The target is a carboxymuconolactone decarboxylase-like domain-containing protein.

Target sequence: MKTFRRRIYHGPADLRADFSYISQHRTLVRRAMRELISHAFRERLMLVVTEVNGCRYCSYYHAREALKSGISSAELAALLAGQIPADAPAGEHVALAYAQHWAETDAHPDPEAVQKLIETYGEEKAAAIDLILRMIRVGNLLGNTADYLLYRLSFGRLGVRENEAQFSV

Starting binder: MFFFRDLDERTRRRFRRFLDSYDDDDEEDEERFVEVLRRFFGFSDPEALRFLVRFMREEDGGLLDLLRRFLIFMLDFQ

Folding the sequences together gives this model.
Amino acid sequence: MKTFRRRIYHGPADLRADFSYISQHRTLVRRAMRELISHAFRERLMLVVTEVNGCRYCSYYHAREALKSGISSAELAALLAGQIPADAPAGEHVALAYAQHWAETDAHPDPEAVQKLIETYGEEKAAAIDLILRMIRVGNLLGNTADYLLYRLSFGRLGVRENEAQFSV
Amino acid sequence: MFFFRDLDERTRRRFRRFLDSYDDDDEEDEERFVEVLRRFFGFSDPEALRFLVRFMREEDGGLLDLLRRFLIFMLDFQ
């Protein structure tokens, strides 16, 4: 049965929405990447989202980046198991829980969760966190969509097997 | 993954220039696009990326052009 459990883009509209949102906030993207969100915080957020979306390419890459940023092997193991590490900085816990919920709702989080994020970090840093989540979503879903298309192509070769059944005479 | 990490300035300018001049009808440009995507994803199978490029080129709504413009946008923030 179709057990491709990884999240994919189902049409161009969702991809356009993600690109549009990121493009409309280019100044904040620069600030998020350069000053508002540390390398380690960014990698924790991205691994949380990646584990929900299931992107193997992104998981491997961001595991390597997490180690470079000083995230411990024990913390990384928890993140790769889909857990929010207890020893992550206390100030990040609201954001990491939000990232998991955000990804689980396919980028449509509950309004209460959005409000808690804003109350915790202020509007600018909350928007920076949201942009980081949307950027990793693009990477995750594009990679998964490529894998899904190759998966479909493999099943499109079933017609060759009907010719092989004739050979068993 | 923040997109093109560890890209030196020469490579960034080369990718930027290529994406501006990308030609759907040039087979060598397809392989160059795959190279850009491989650096964007960091560790992606070139075969899967090649298929993705071909699929997006044929998809309605100009998805490959949308991805091209997004990559330009990201290079400009590196």

All structures and effects on binding here are computed predictions, not measurements.

Owing to F3N, the complex is predicted to weaken relative to the starting binder, our first reference. Phe3, in the binder's N-terminal loop, rests against target Met135. With asparagine there, the binder has no reliable placement, probably because a small polar amide is a poor partner for methionine. The edit is dropped.

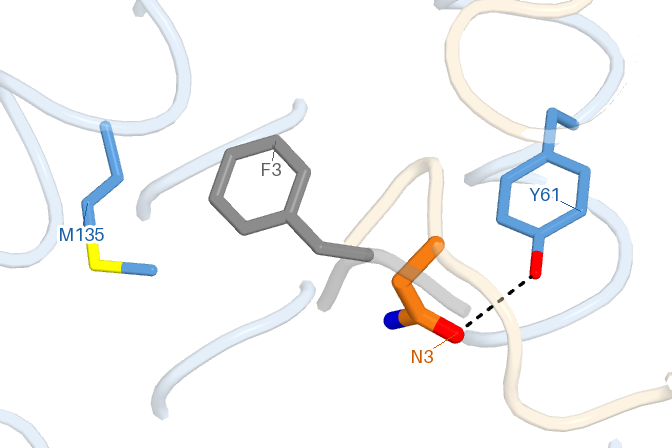
F3N with target Tyr61 and Met135, showing the old side chain in gray, the new in orange and target residues in blue. These views use one predicted model apiece and draw its polar contacts as dashes; only those that persist from model to model count as bonds in the text.

For L67K+F73I, predicted binding deteriorates sharply relative to the reference. Both sit in binder helix 4, where Leu67 meets target Phe19 and Phe73 lies against target Arg26. The new design cannot be docked with confidence. A charge beside Phe19 or the loss of a flat ring beside arginine could be responsible.

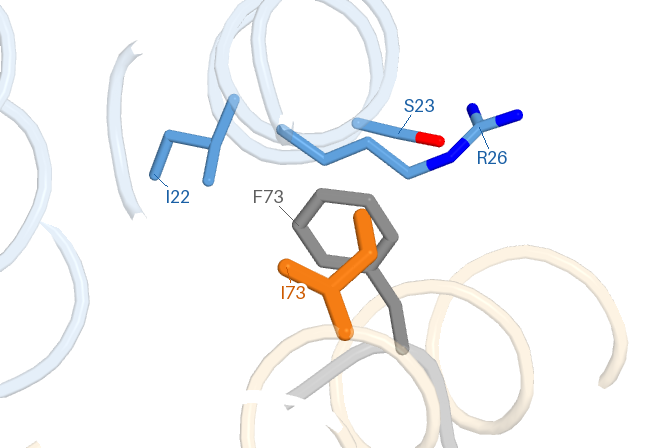
F73I with target Ile22, Ser23 and Arg26.

The expected consequence of F73K is a loss of binding, with no dependable pose. This single edit shows that binder position 73 matters in itself. Lysine likely gives up the ring's packing against target Arg26 while bringing two positive charges together.

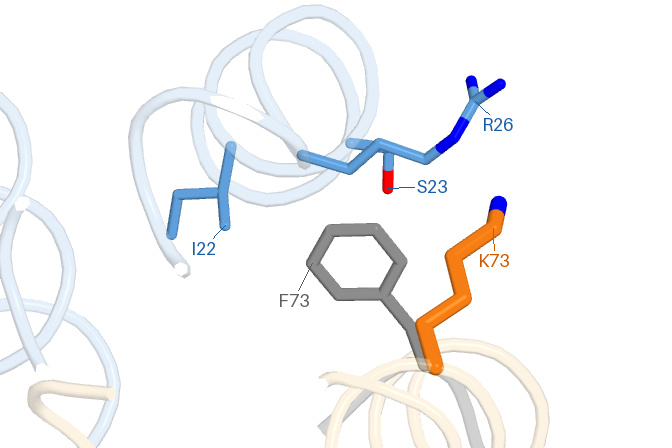
F73K, overlaid on the reference pose, with target Ile22, Ser23 and Arg26.

When L67M+F70D is applied, the modelled interaction weakens greatly. Phe70 of binder helix 4 normally nestles among target Phe19, Ile22 and Val138. The new arrangement is uncertain, but burying a carboxylate in that oily patch seems costlier than offering methionine to Phe19.

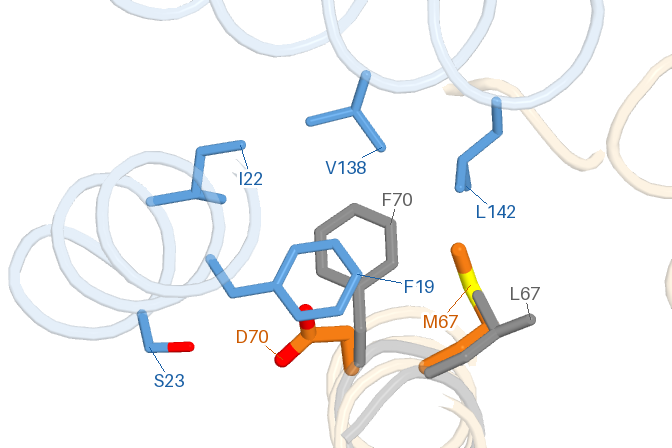
L67M+F70D, overlaid on the reference pose, with target Phe19, Ile22 and Val138.

The design containing L67A+F70L is predicted to bind more loosely, and its position on the target is unresolved. Both binder side chains stay hydrophobic but shrink, which suggests that the patch around target Phe19 needs bulk as well as nonpolar chemistry.

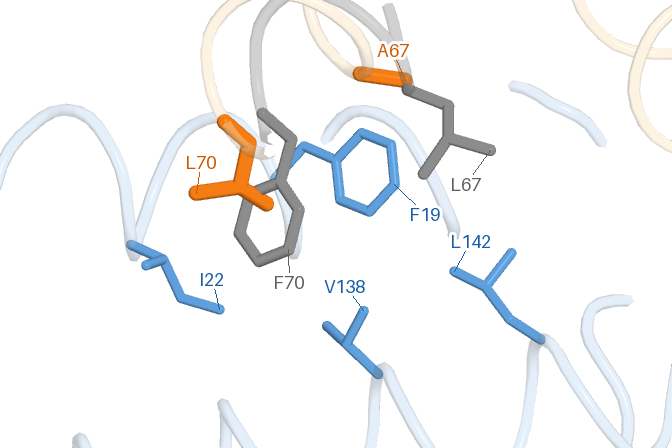
L67A+F70L with target Phe19, Ile22, Val138 and Leu142.

M1H+L52I is computed to reduce affinity. In the reference, the backbone of binder Met1 hydrogen-bonds to target His62, and Leu52 in helix 3 covers target Ala146. Histidine could keep a backbone bond, while beta-branched isoleucine might fit the helix less well. Without a trustworthy pose, the cause stays open.

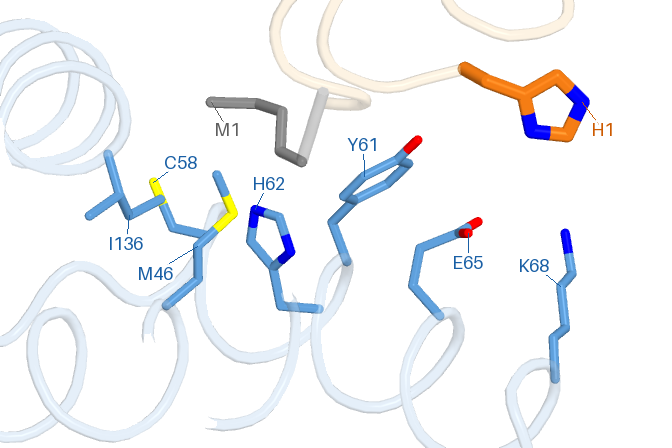
M1H, overlaid on the reference pose, with target Tyr61, His62 and Glu65.

With L67R+M74F, the predicted complex becomes much weaker and has no well-defined geometry. In binder helix 4, arginine puts a charge where leucine met target Phe19, and a rigid ring replaces the flexible Met74 that lay against target Met135. Either could spoil the fit.

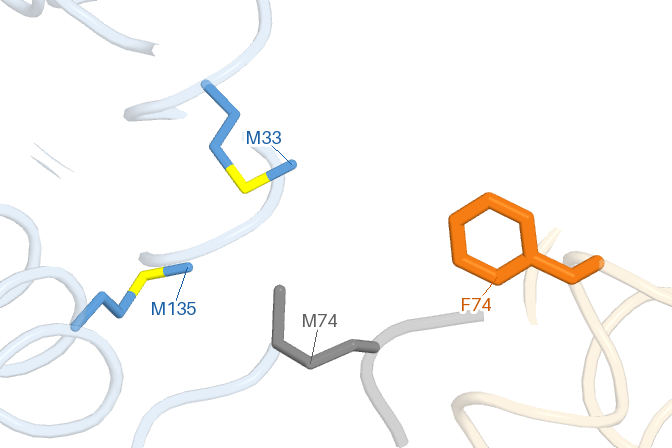
M74F, overlaid on the reference pose, with target Met33 and Met135.

For M74L+F77R, computed binding falls far below the reference, still the starting binder. Phe77, near the end of binder helix 4, leans on target Arg30, so arginine there may be repelled. Leucine at 74 may also reach target Met135 less easily. No convincing pose emerges to separate these ideas.

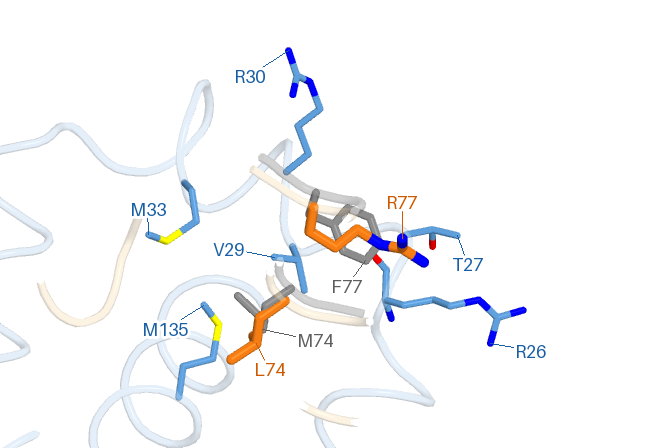
M74L+F77R with target Arg26, Arg30, Met33 and Met135.

G62D+F77V brings a large predicted gain, and this design becomes the reference. Where binder Phe77 leaned on target Arg30, Val77 tucks against Arg26 and Val29 and makes a backbone hydrogen bond to Arg34. Earlier in binder helix 4, Gly62 had no stable contact, and Asp62 only grazes target Arg16. The smaller valine may let the helix seat better, and aspartate may suit the nearby positive charge, but neither edit can take the credit alone.

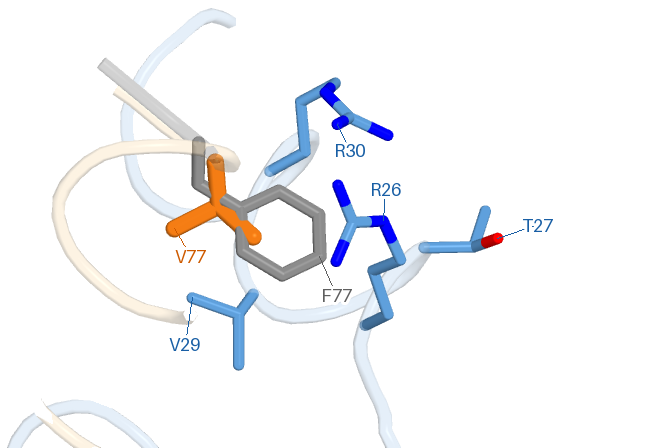
F77V with target Arg26, Val29 and Arg30.

When L52W+M56K is applied to this new reference, binding is expected to weaken greatly. In binder helix 3, Leu52 fits against target Ala146 and Leu149, while Met56 just brushes target Leu15. The edited binder finds no clear seat. Tryptophan is plausibly too large, and lysine brings charge toward a nonpolar surface.

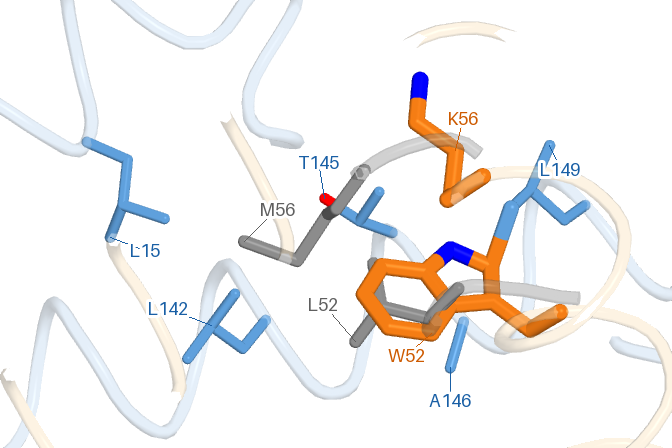
L52W+M56K with target Leu15, Ala146 and Leu149.

The design carrying F3I+V77E binds more loosely in the prediction. Binder residue 3 moves from target Met135 to Cys58 and Gly139. Binder Glu77 trades valine's contacts for salt bridges to target Arg26 and Arg30, also lying along the latter. Elsewhere, binder Asp45 picks up target Leu150, and binder Phe73 loses target Ser23. The salt bridges apparently do not repay the lost ring at 3, the lost valine packing, or both.

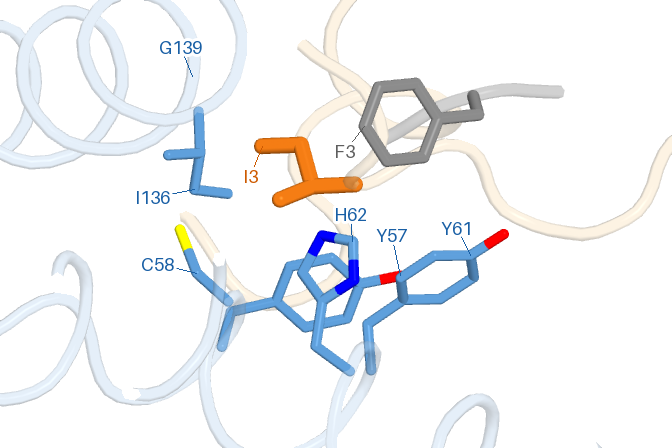
F3I with target Cys58, Tyr61 and Gly139, the reference binder overlaid on the new pose.

L66P+F70I is predicted to reduce affinity severely, leaving no credible docking. Binder Leu66 lay against target Arg16 and Phe19. Proline lacks the backbone NH that a helix needs and may distort helix 4, while isoleucine at 70 removes the ring from the patch around Phe19.

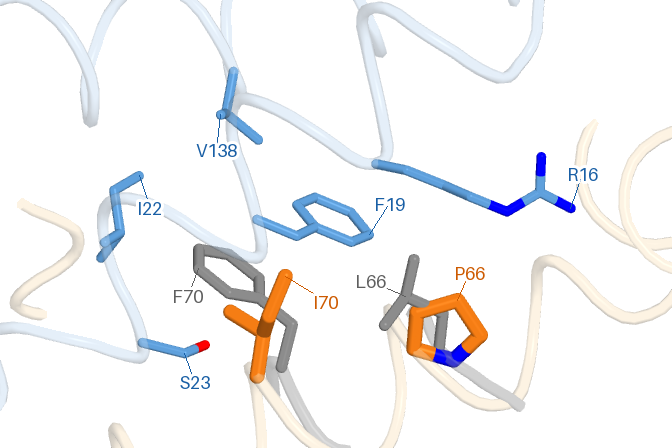
L66P+F70I, overlaid on the reference pose, with target Arg16, Phe19 and Ile22.

Owing to L66D, the modelled complex strengthens, and the edit joins the reference. Binder Asp66 still touches target Phe19 but now forms a salt bridge with Arg16, where leucine offered only packing. That charge pairing is the likeliest explanation. Farther away, binder Phe2 gains contact with target His62 and a backbone hydrogen bond to Tyr61, the backbone of binder Val77 bonds to target Arg30, and binder Phe43 loses target Tyr57.

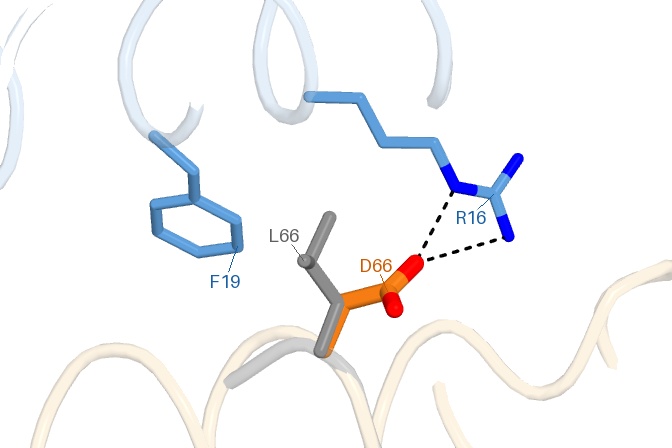
L66D with target Arg16 and Phe19.

For F43L, predicted binding stays about level with the reference, so the edit is not kept. This binder loop residue switches from target Gly143 to Tyr60, and binder Arg5 stops resting against target His39. One nonpolar contact seems to substitute for another.

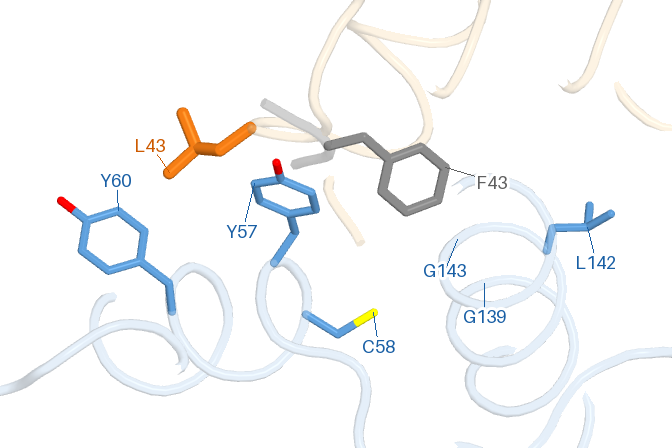
F43L with target Tyr57, Tyr60 and Gly143.

The computed consequence of F3N+A48P is a loss. Binder Phe3 had been touching target Ile136 and bonding through its backbone to Tyr61, whereas Asn3 merely rests on Tyr61. In binder helix 3, Pro48 keeps alanine's contact with target Leu150 and exchanges Ala146 for Tyr57. Binder Met1 and Phe43 gain contacts, but Phe2 loses its bond to target Tyr61 and its packing with His62. Since F3N was harmful alone, the disturbed N-terminal loop is the stronger suspect.

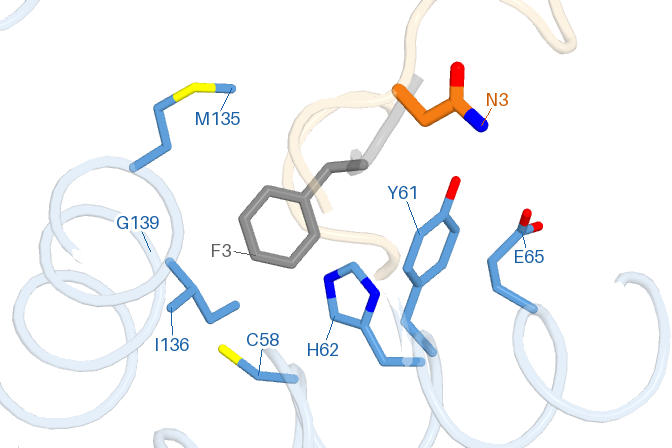
F3N with target Tyr61, His62, Met135 and Ile136.

When R5V is applied, binding is expected to remain about the same, and the reference stands. Arg5 in the binder's N-terminal loop had a hydrogen bond to target His39 and a salt bridge to Glu65, but also sat near the positive Arg42. Valine only skims target Met33. Losing the attractions and the repulsion together may roughly cancel out.

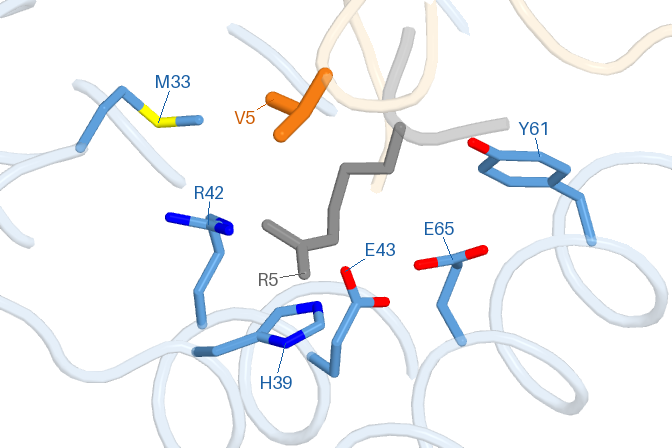
R5V with target Met33, His39, Arg42 and Glu65.

The design containing D45N+A48P is predicted to bind more tightly and becomes the reference. Binder loop residue 45 stays against target Tyr57 while shedding its charge. Pro48 leaves alanine's partners, target Ala146 and Leu150, for Tyr57, which binder Phe43 also regains. Binder Arg5 swaps target His39 and Glu65 for packing on Met33 and a hydrogen bond to its backbone. Proline near the start of helix 3 may help organize the binder around Tyr57, although neither edit is tested alone.

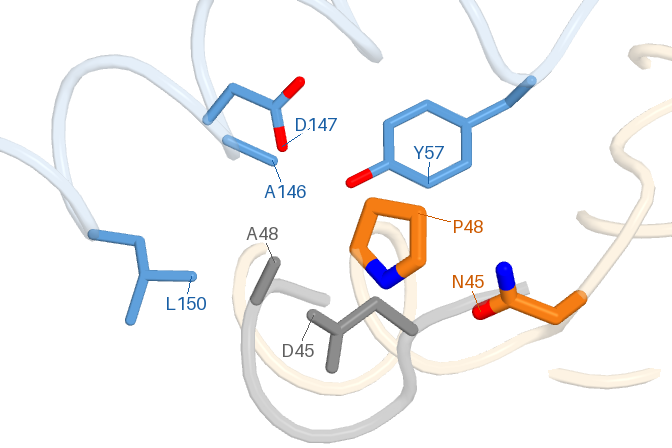
D45N+A48P with target Tyr57, Ala146 and Leu150.

On this reference, F3N is computed to reduce affinity greatly. Binder Asn3 touches and hydrogen-bonds to target Tyr61, but phenylalanine's contact with Met135 is gone. Binder Phe43 also loses target Gly139, and binder Ser44 loses both its backbone bond with target Tyr57 and its contact with Tyr60. Binder Gln78 gains a backbone bond to target Arg34, while binder Asp6 approaches the like-charged target Glu65. The ring appears to anchor more than its own loop, and the edit is dropped.

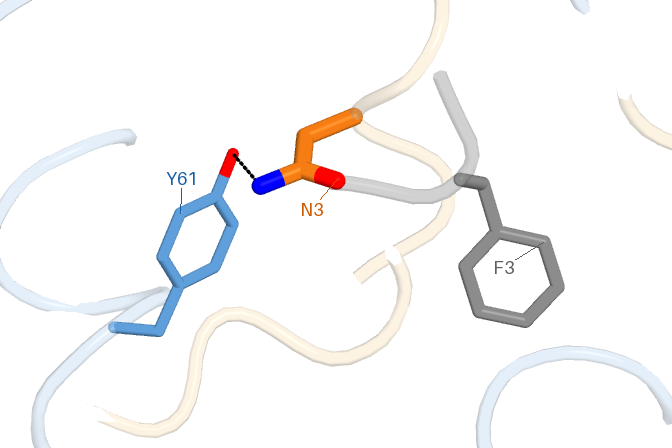
F3N with target Tyr61, the reference binder overlaid on the new pose.

The best design overall carries D45N+A48P+G62D+L66D+F77V. It is predicted to bind far better than the start, with a confidently modelled interface.

Final binder: MFFFRDLDERTRRRFRRFLDSYDDDDEEDEERFVEVLRRFFGFSNPEPLRFLVRFMREEDGDLLDDLRRFLIFMLDVQ

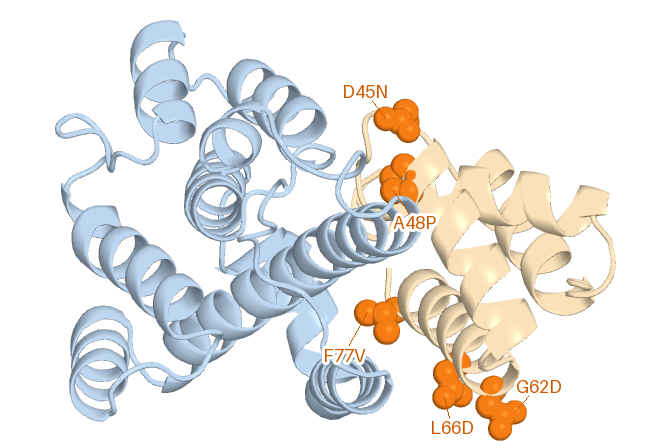
The final complex, with the target in pale blue, the binder in pale orange and side chains that differ from the start as orange spheres.

Against this target, the predictions favor a broad hydrophobic face with selectively placed charge. In the binder's N-terminal loop, keep Phe3 against target Met135, with Phe2 beside it reaching Met46, Tyr61, His62 and Ile136. Binder Phe41, Phe51, Leu52 and Phe55 cover the target helix running from Val138 to Leu153. Target Tyr57 is well served by binder Phe43, the Ser44 backbone and the Asn45 and Pro48 pair.

Along binder helix 4, the predictions favor bulky nonpolar Leu67 and Phe70 at target Phe19, aromatic Phe73 beside target Arg26, and Met74 with a compact Val77 at target Val29. An acidic side chain suits binder position 66, opposite target Arg16, with Asp62 nearby. Binder positions 5 and 43 look more forgiving, accepting valine and leucine respectively.

The predictions disfavor asparagine at binder position 3 and lysine at 73. On the less direct evidence of paired edits, they also disfavor charge at 67, 70 or 77, smaller side chains at 67 and 70, tryptophan at 52 and proline within helix 4. A new hydrogen bond or salt bridge looks most useful when the hydrophobic anchors around it stay in place.